Q: The target is an antibiotic biosynthesis monooxygenase from Desulfomicrobium, and the binder is a 112-residue nanobody.

Target: MIISLIKIYPATGHAADIIDVFQSVKVLLASVPDCLHATVSIEGDENGAIFYLEKWRSREALDDHLRSSTYMMVLEALEFSCKNPEVSFFDGVEVGGLDVVEIARSVTASFS

Starting design: EVQLVESGGGLVQAGGSLRLSCVASGITIGRHTMAWYRQPPGNERDWVATIALSSGFYADSVKGRFTVSRDNAKNTLYLQMNSLEPEDTATYYCWDFRNKIWGQGTLVTVSS

Computed backbone of the complex, before any changes:
């Protein structure tokens, strides 16, 4: 599974414009089966950064997306960052859900 | 009240051209991410083109033939359609991602 994470520092007055672009990308990706998830969010502080996350089934599926007309919209949004945007790709596996937390919190009982 | 009104549809021969207009009232469209969709007879709405920030983005089926643009002085979104094919026959709708509102549509019929 590949995770794409983008952090944008929106130029003054452009936060809503950038969110709209990512919402339009998300709509187009809803019909792409190898895109497992796409979401846009805002940091909670006053001048919060915008985060855009995608989950892809495979590296090949991600690479096809990176070459697509749809991804050109993502690239356009990056140009409206007032600092260099941060773009990261991760290859990994999900290690669990809430059970990971539950196991960690019970380890003390095992050692007592 | 916020309205989007499409016009410029009609009957045209294959190989011909049309320009569609989407006039906004009650809002200033400015830098809004906006799109053209089309609904062929008996089918679902399909994405055609998006204007975002300063750039246009296109579905593969229309790339090179259609151009999306806007004139902020007239508060109007345009779709220039060239080299029209019978498969372009549809009702064309404009959409504003900021206000989440559709126009009523304009019918384009391309005869062979």
């Amino acid at each position: 599974m590949i995770i794409s994470l983008i952090k944008i520092y929106p130029a003054t007055g452009h936060a809503a414009d950038i969110i709209d672009v990512f919402q339009s990308v998300k709509v187009l990706l809803a019909s792409v089966p190898d895109c497992l998830h796409a979401t846009v969010s805002i940091e909670g502080d006053e001048n919060g950064a915008i985060f855009y996350l995608e989950k892809w089934r495979s590296r090949e599926a991600l690479d096809d997306h990176l070459r697509s007309s749809t991804y050109m919209m993502v690239l356009e949004a990056l140009e409206f960052s007032c600092k260099n945007p941060e773009v990261s790709f991760f290859d990994g596996v999900e290690v669990g859900g809430l059970d990971v937390v539950e196991i960690a919190r019970s380890v003390t009982a095992s050692f007592s | 009240e916020v309205q989007l009104v499409e016009s410029g549809g009609g009957l045209v021969q294959a190989g011909g051209s049309l320009r569609l207009s989407c006039v906004a009232s009650g809002i200033t469209i400015g830098r809004h991410t906006m799109a053209w969709y089309r609904q062929p007879p008996g089918n679902e709405r399909d994405w055609v083109a998006t204007i975002a920030l300063s750039s246009g983005f296109y579905a593969d089926s229309v790339k090179g033939r259609f151009t999306v643009s806007r004139d902020n002085a007239k508060n109007t979104l345009y779709l220039q359609m060239n080299s029209l094919e019978p498969e372009d026959t549809a009702t064309y709708y404009c959409w504003d991602f900021r206000n989440k509102i559709w126009g009523q549509g304009t019918l384009v019929t391309v005869s062979s």

How does this design sit on the target?

A: It lies across a mostly helical surface. With each chain numbered sequentially, not by an antibody scheme, the binder's CDR1 and CDR3 loops meet the stretch around target Asp17 and Asp20, while CDR2 reaches target Val21, Met72, Met73, Glu76 and Phe80. The framework touches target Leu28 and Ser69. All structures and outcomes here are computed predictions, with nothing measured in a lab.

Q: The first step is Ser55Ala in CDR2, where the serine hydrogen-bonds to target Glu76. Does it tighten or loosen the modelled complex?

A: Neither; the modelled complex is about as tight as before. Alanine only grazes Glu76, but binder Ser54 gains a backbone hydrogen bond to that residue, which may compensate. The parent sequence, meaning the best design so far, keeps Ser55.

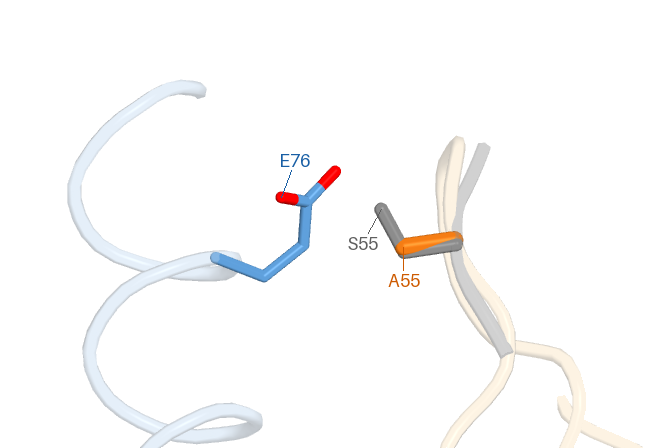
Ser55Ala beside target Glu76, with the old side chain in gray, the new one in orange and the target in blue. Dashes in these pictures mark polar contacts in a single prediction; some don't hold up in repeat predictions, and the text doesn't count them.

Q: Arg98 in CDR3 forms salt bridges with target Asp17 and Asp20 and rests against Ala16. Is Arg98His favourable or unfavourable for binding?

A: Strongly unfavourable, by prediction. No reliable binding arrangement emerges. Histidine is shorter and mostly uncharged, so it probably cannot pair with the two aspartates.

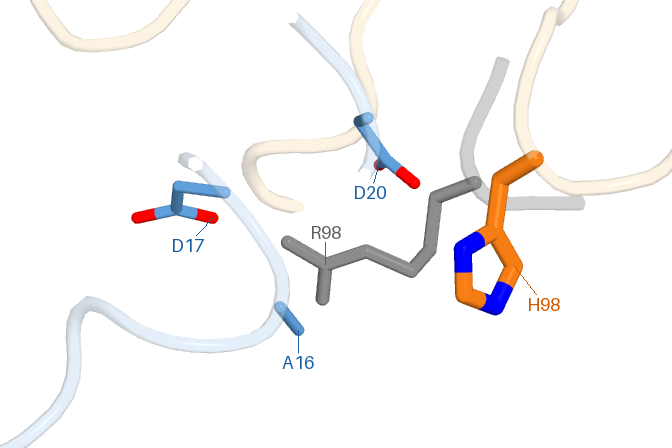
Arg98His with target Ala16, Asp17 and Asp20.

Q: What does Arg98Asn, replacing the same salt-bridging arginine, do to binding?

A: It greatly weakens predicted binding, and the nanobody's placement is again uncertain. A short, neutral amide presumably lacks both the reach and the charge for this acidic patch.

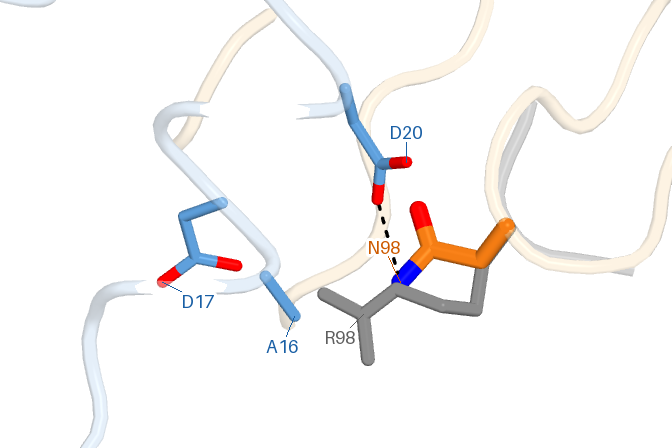
Arg98Asn with target Ala16, Asp17 and Asp20.

Q: Ala52 in CDR2 just brushes target Val21 and Glu76. Does Ala52Leu outperform the parent sequence?

A: No, it is predicted to do far worse. There is no trustworthy structure to inspect, but leucine may be too bulky for the space alanine occupies.

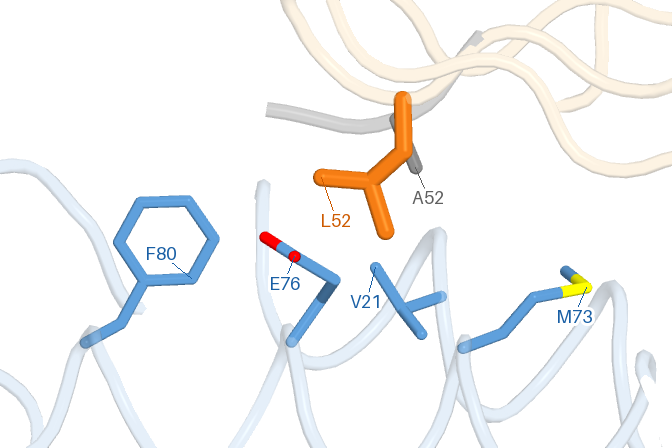
Ala52Leu among target Val21, Met73, Glu76 and Phe80.

Q: Thr33 in CDR1 lies against target Asp20. Does Thr33Ser tighten or loosen the complex?

A: It loosens the modelled complex greatly, leaving no dependable pose. Serine keeps the hydroxyl but lacks threonine's methyl group, which might support local packing or the loop's shape.

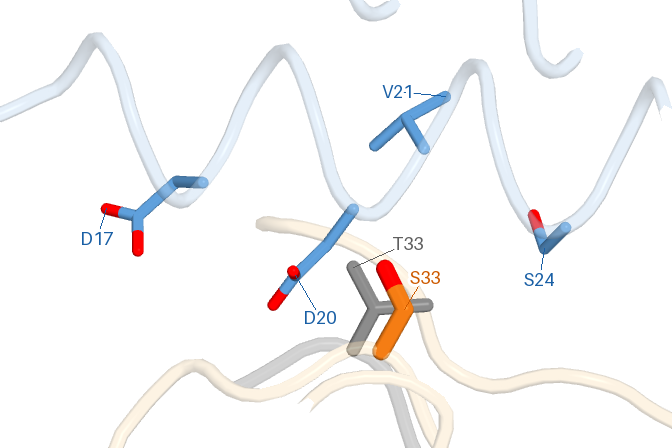
Thr33Ser near target Asp17, Asp20, Val21 and Ser24.

Q: Ser54 in CDR2 hydrogen-bonds to target Glu76. Is Ser54Gly favourable or unfavourable?

A: Favourable for predicted binding, so Gly54 enters the parent sequence. Glycine makes no lasting contact with the target, and the contacts don't explain the gain. Its wider range of backbone angles may let the loop settle more comfortably.

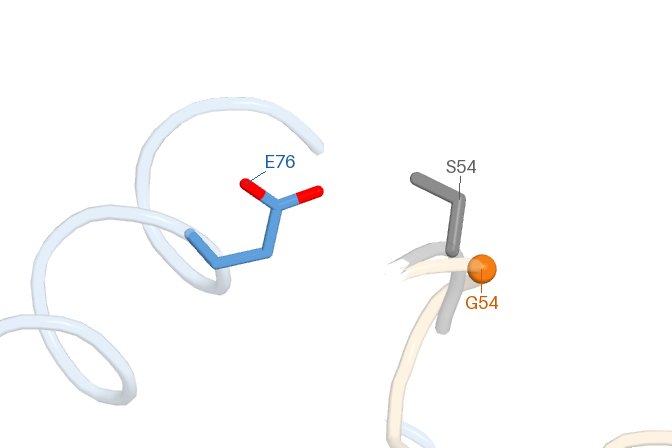
Ser54Gly beside target Glu76.

Q: With Gly54 in place, what does Ala52Tyr do, given the alanine's faint contact with target Val21 and Glu76?

A: It sharply weakens computed binding. The nanobody cannot be placed with confidence, and as with leucine, crowding is a plausible cause.

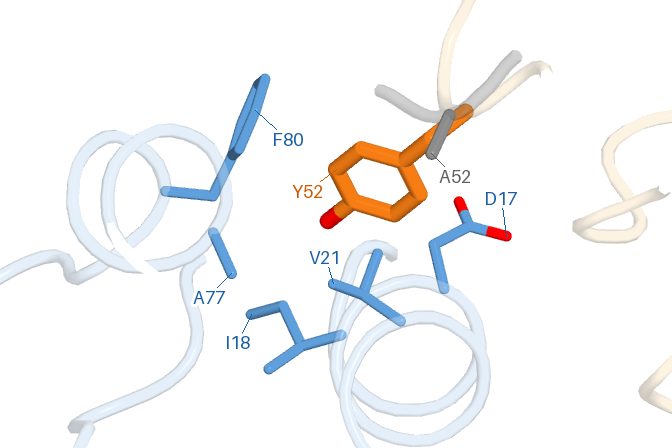
Ala52Tyr among target Asp17, Ile18, Val21, Ala77 and Phe80.

Q: Leu53 in CDR2 nestles among target Asp17, Val21, Glu76, Ala77 and Phe80. Does Leu53Val outperform the parent sequence?

A: No, it underperforms in the prediction. Valine keeps only Asp17 and Phe80, so it seems too short to fill this largely hydrophobic site. Elsewhere, binder Phe97 picks up target Gln23, and binder Arg31 loses target His14.

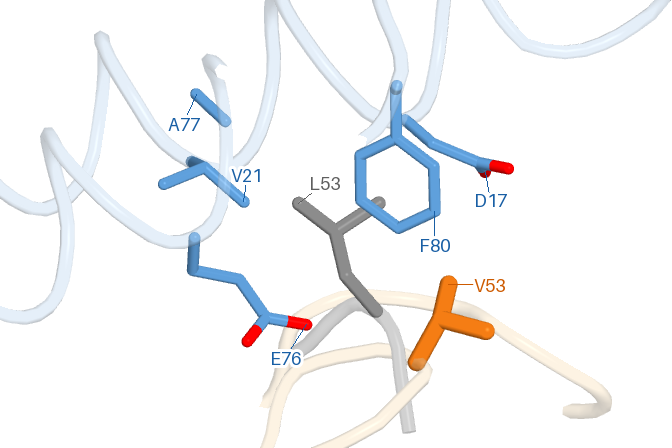
Leu53Val among target Asp17, Val21, Glu76, Ala77 and Phe80.

Q: Phe97 in CDR3 leans on target Ser24. Does Phe97Gln tighten or loosen the complex?

A: It tightens the modelled complex greatly, and Gln97 joins Gly54 in the parent sequence. Glutamine contacts target Asp20, Gln23 and Ser24 and hydrogen-bonds to Ser24. A flexible amide probably suits this polar stretch of helix better than a nonpolar ring does.

Other binder contacts shift too: Tyr37 gains target Leu28, while Thr33, Trp47 and Arg98 lose their packing against target Asp20, Met73 and Ala16, respectively.

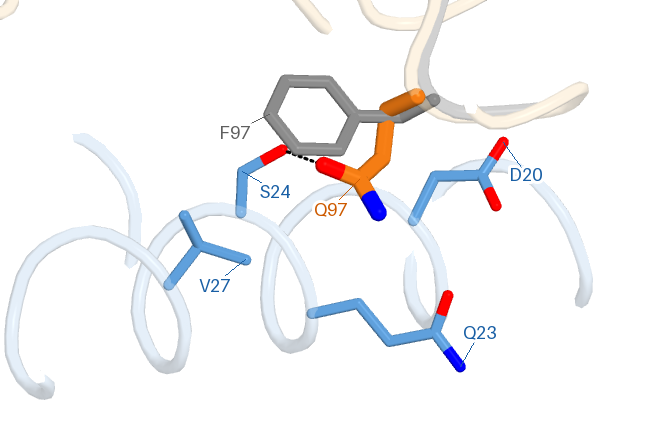
Phe97Gln with target Asp20, Gln23, Ser24 and Val27.

Q: Binder Thr28, in CDR1, has no consistent contact with the target. Is Thr28Asp favourable or unfavourable?

A: Neither; it looks neutral in the prediction and is not carried forward. Aspartate also stays clear of the target, likely too far away for its charge to matter.

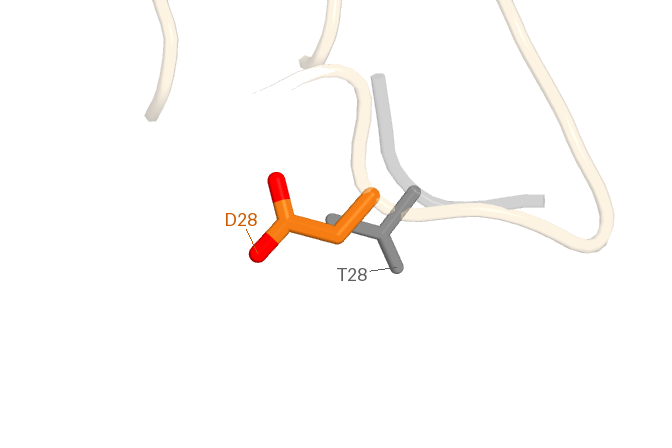
Thr28Asp, with no target residue close enough to be drawn.

Q: Arg31 in CDR1 forms a salt bridge with target Asp17 and a hydrogen bond to the backbone of target Gly13. What does Arg31Gln do to binding?

A: Nothing notable; predicted binding holds steady, and Arg31 stays. Glutamine loses both interactions and merely skims Asp17. Those interactions may be worth little because water can satisfy the same groups.

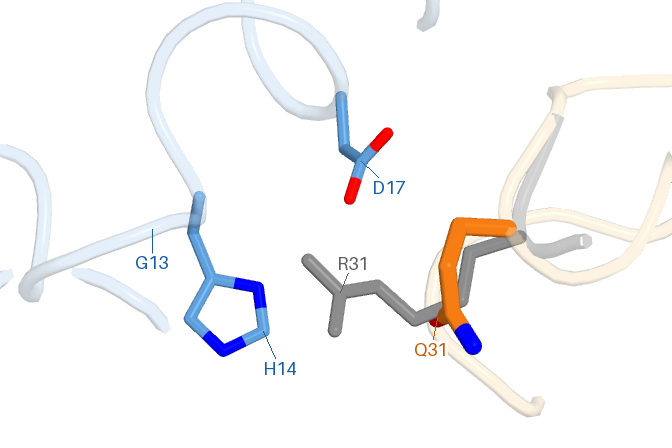
Arg31Gln near target Gly13, His14 and Asp17.

Q: Binder Ala52 now has only a glancing contact with target Val21. Does Ala52Trp outperform the parent sequence?

A: No, its predicted binding is far weaker. Tryptophan hydrogen-bonds to the backbone of target Asp17 and presses against Val21, Glu76, Ala77 and Phe80. However, binder Leu53 loses Val21 and Glu76, and binder Trp47 loses target Ser69. The large ring appears to win its contacts by displacing a better-fitting neighbour.

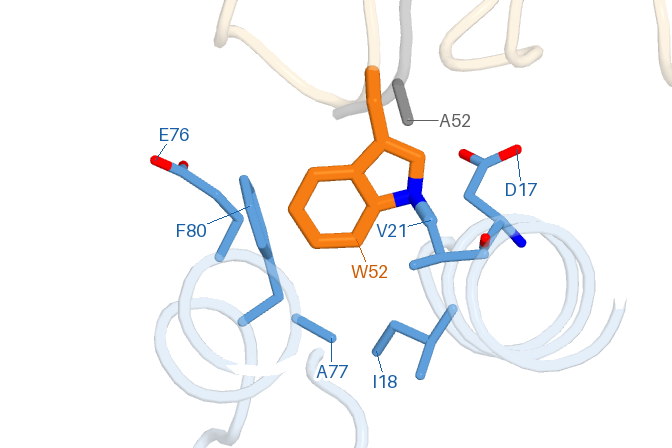
Ala52Trp among target Asp17, Ile18, Val21, Glu76, Ala77 and Phe80.

Q: Phe57 in CDR2 covers target Met72, Met73 and Glu76. Does Phe57Ile tighten or loosen the complex?

A: It loosens the modelled complex. Isoleucine keeps Met73 but trades the other two for target Ser69 and Thr70. Binder Tyr37, Trp47 and Leu53 each lose a contact, while Thr33 regains one and Gly54 and Gln97 add hydrogen bonds. A branched side chain probably cannot lie across the methionines as a flat ring does.

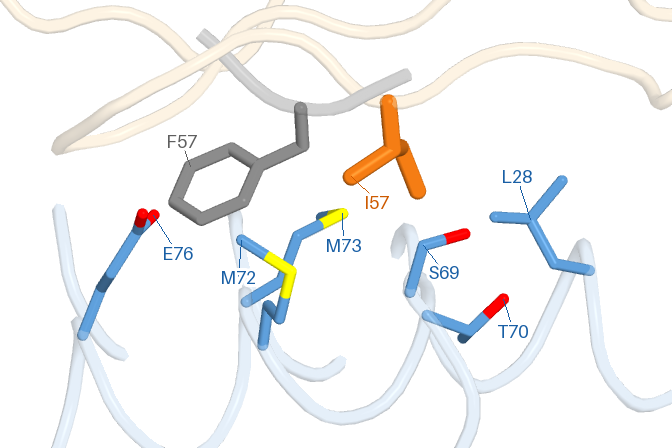
Phe57Ile with target Leu28, Ser69, Thr70, Met72, Met73 and Glu76.

Q: The next step is Leu53Ile, at the leucine touching target Asp17, Val21, Glu76, Ala77 and Phe80. Is it favourable or unfavourable?

A: Unfavourable, as computed. Isoleucine loses Glu76 and Ala77, although binder Gly54 and Ser55 gain backbone hydrogen bonds to Glu76. The two side chains are equal in size, which suggests that shape matters here as well as hydrophobicity.

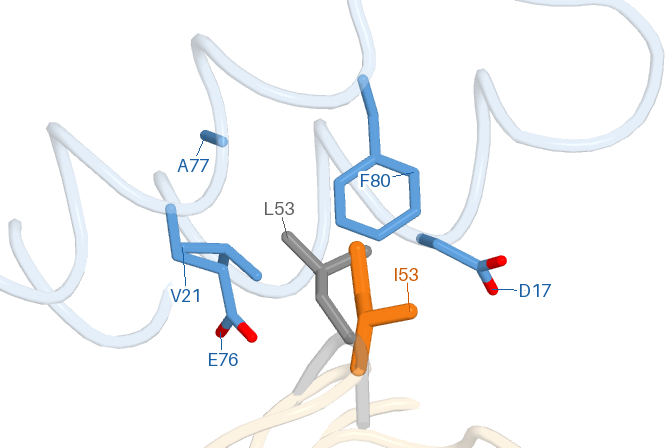
Leu53Ile among target Asp17, Val21, Glu76, Ala77 and Phe80.

Q: Binder Arg98 still pairs with target Asp17 and Asp20. What does Arg98Tyr do to binding?

A: It weakens predicted binding. Tyrosine rests against Asp20, and binder Thr33 touches that residue again, but both salt bridges vanish. Packing apparently cannot replace the charge pairing.

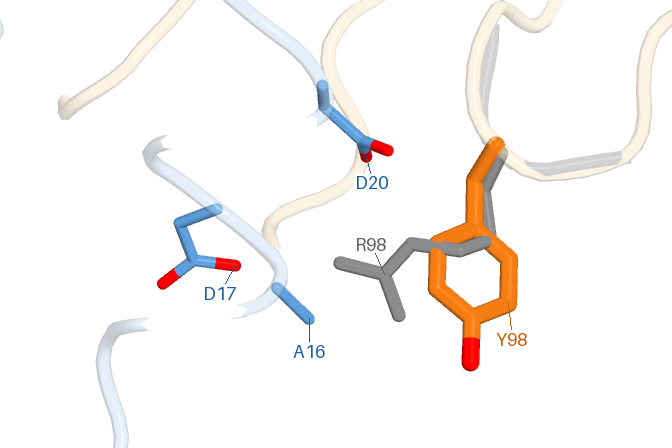
Arg98Tyr with target Ala16, Asp17 and Asp20.

Q: Arg98Lys puts a different positive side chain opposite those two aspartates. Does it outperform the parent sequence?

A: No, it is predicted to underperform. Lysine makes only slight contact with target Ala16 and Asp20 and forms neither salt bridge. Charge alone seems insufficient; arginine's broad guanidinium group is probably what spans both carboxylates.

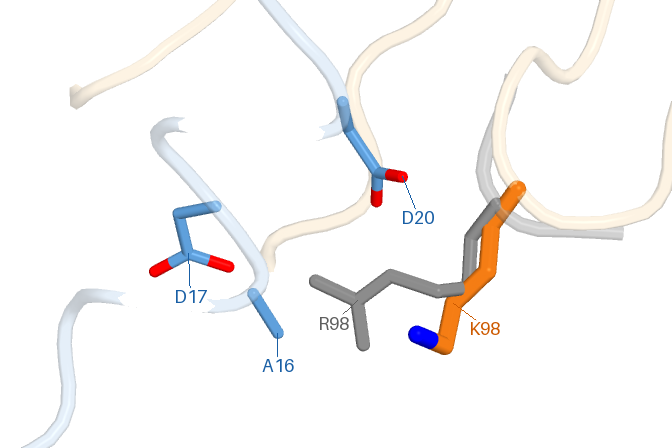
Arg98Lys with target Ala16, Asp17 and Asp20.

Q: Phe57Met replaces the ring lying over target Met72, Met73 and Glu76. Does it tighten or loosen the complex?

A: It loosens the modelled complex greatly. The new side chain keeps both target methionines but loses Glu76. Binder Leu53 also loses target Ala77, while binder Arg98 regains target Ala16. A flexible chain may be a poor substitute for a rigid ring, though these modest shifts don't fully explain so large a drop.

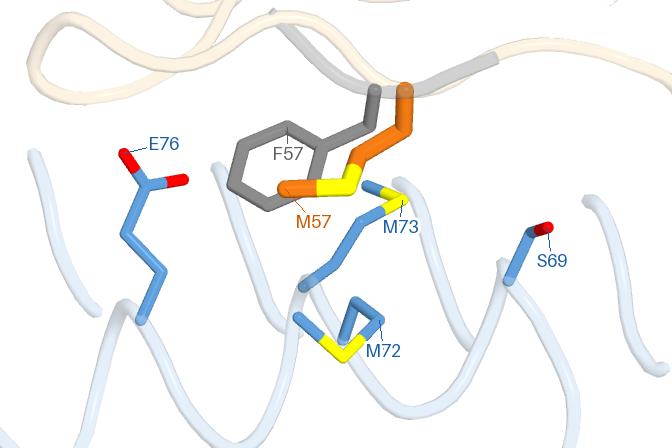
Phe57Met with target Ser69, Met72, Met73 and Glu76.

Q: Against those same three target residues, is Phe57His favourable or unfavourable?

A: Unfavourable in the prediction. Histidine touches both methionines and hydrogen-bonds to Glu76, while binder Trp47 loses target Ser69. The new bond probably does not make up for putting a smaller, more polar ring on a greasy patch.

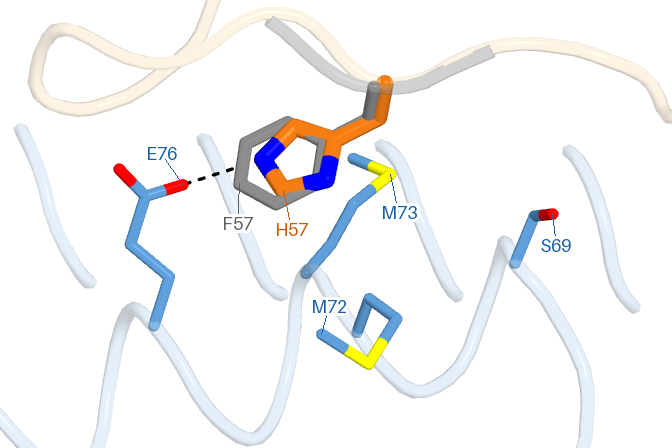
Phe57His with target Ser69, Met72, Met73 and Glu76.

Q: What does Leu53Asn do at the site formed by target Asp17, Val21, Glu76, Ala77 and Phe80?

A: It greatly weakens predicted binding. Asparagine hydrogen-bonds to Glu76 and touches Phe80 but gives up the other three. Binder Ser55 loses its hydrogen bond to Glu76, and Tyr37 and Trp47 each lose a contact, though Gln97 adds a bond to target Gln23. A polar amide likely fits poorly in this hydrophobic site.

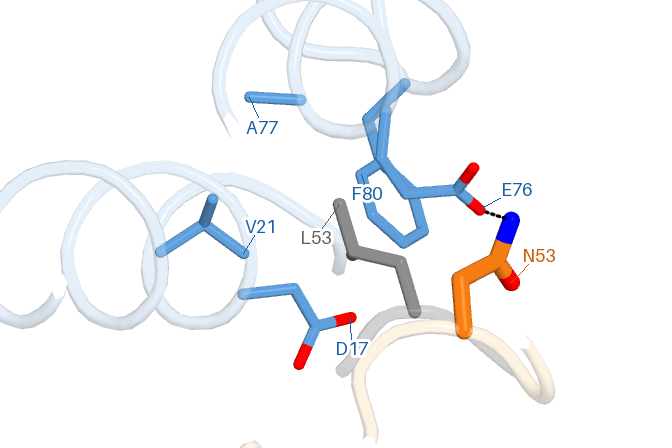
Leu53Asn among target Asp17, Val21, Glu76, Ala77 and Phe80.

Q: Which design is best overall?

A: The one carrying the substitutions Ser54Gly and Phe97Gln. It is predicted to bind far better than the starting design, and its interface is modelled with confidence.

Final design: EVQLVESGGGLVQAGGSLRLSCVASGITIGRHTMAWYRQPPGNERDWVATIALGSGFYADSVKGRFTVSRDNAKNTLYLQMNSLEPEDTATYYCWDQRNKIWGQGTLVTVSS

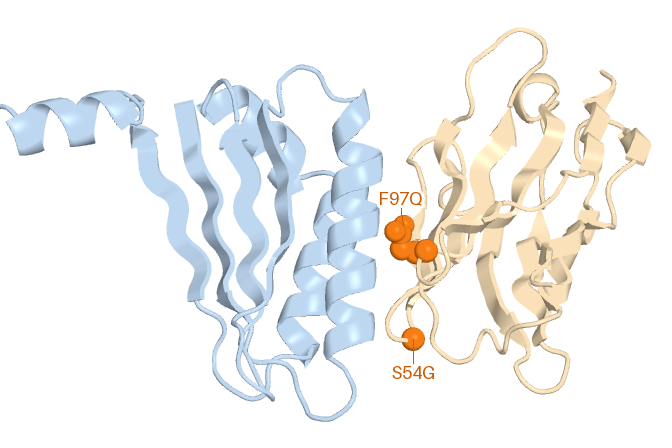
The final complex, with the target in pale blue, the binder in pale orange and the Ser54Gly and Phe97Gln positions as orange spheres.

Q: What does this target want from a binder?

A: The predictions favour hydrophobic side chains of the right shape in CDR2 and polar ones in CDR3. Binder Leu53 fills the site around target Val21, Ala77 and Phe80, and binder Phe57 lays a nonpolar ring over target Met72 and Met73. In CDR3, Gln97 offers a hydrogen-bonding amide to target Ser24, and Arg98 bridges target Asp17 and Asp20. Framework contacts with target Leu28 and Ser69 round out the interface.

Nearby on the binder, the predictions favour a small alanine at 52 and glycine at 54, and in the starting design they prefer threonine to serine at 33. The single substitutions tried at binder positions 28, 31 and 55 make little computed difference.

The predictions argue against bulk at 52, beta-branched or polar side chains at 53, non-aromatic or more polar ones at 57, and every replacement tried for Arg98, even lysine.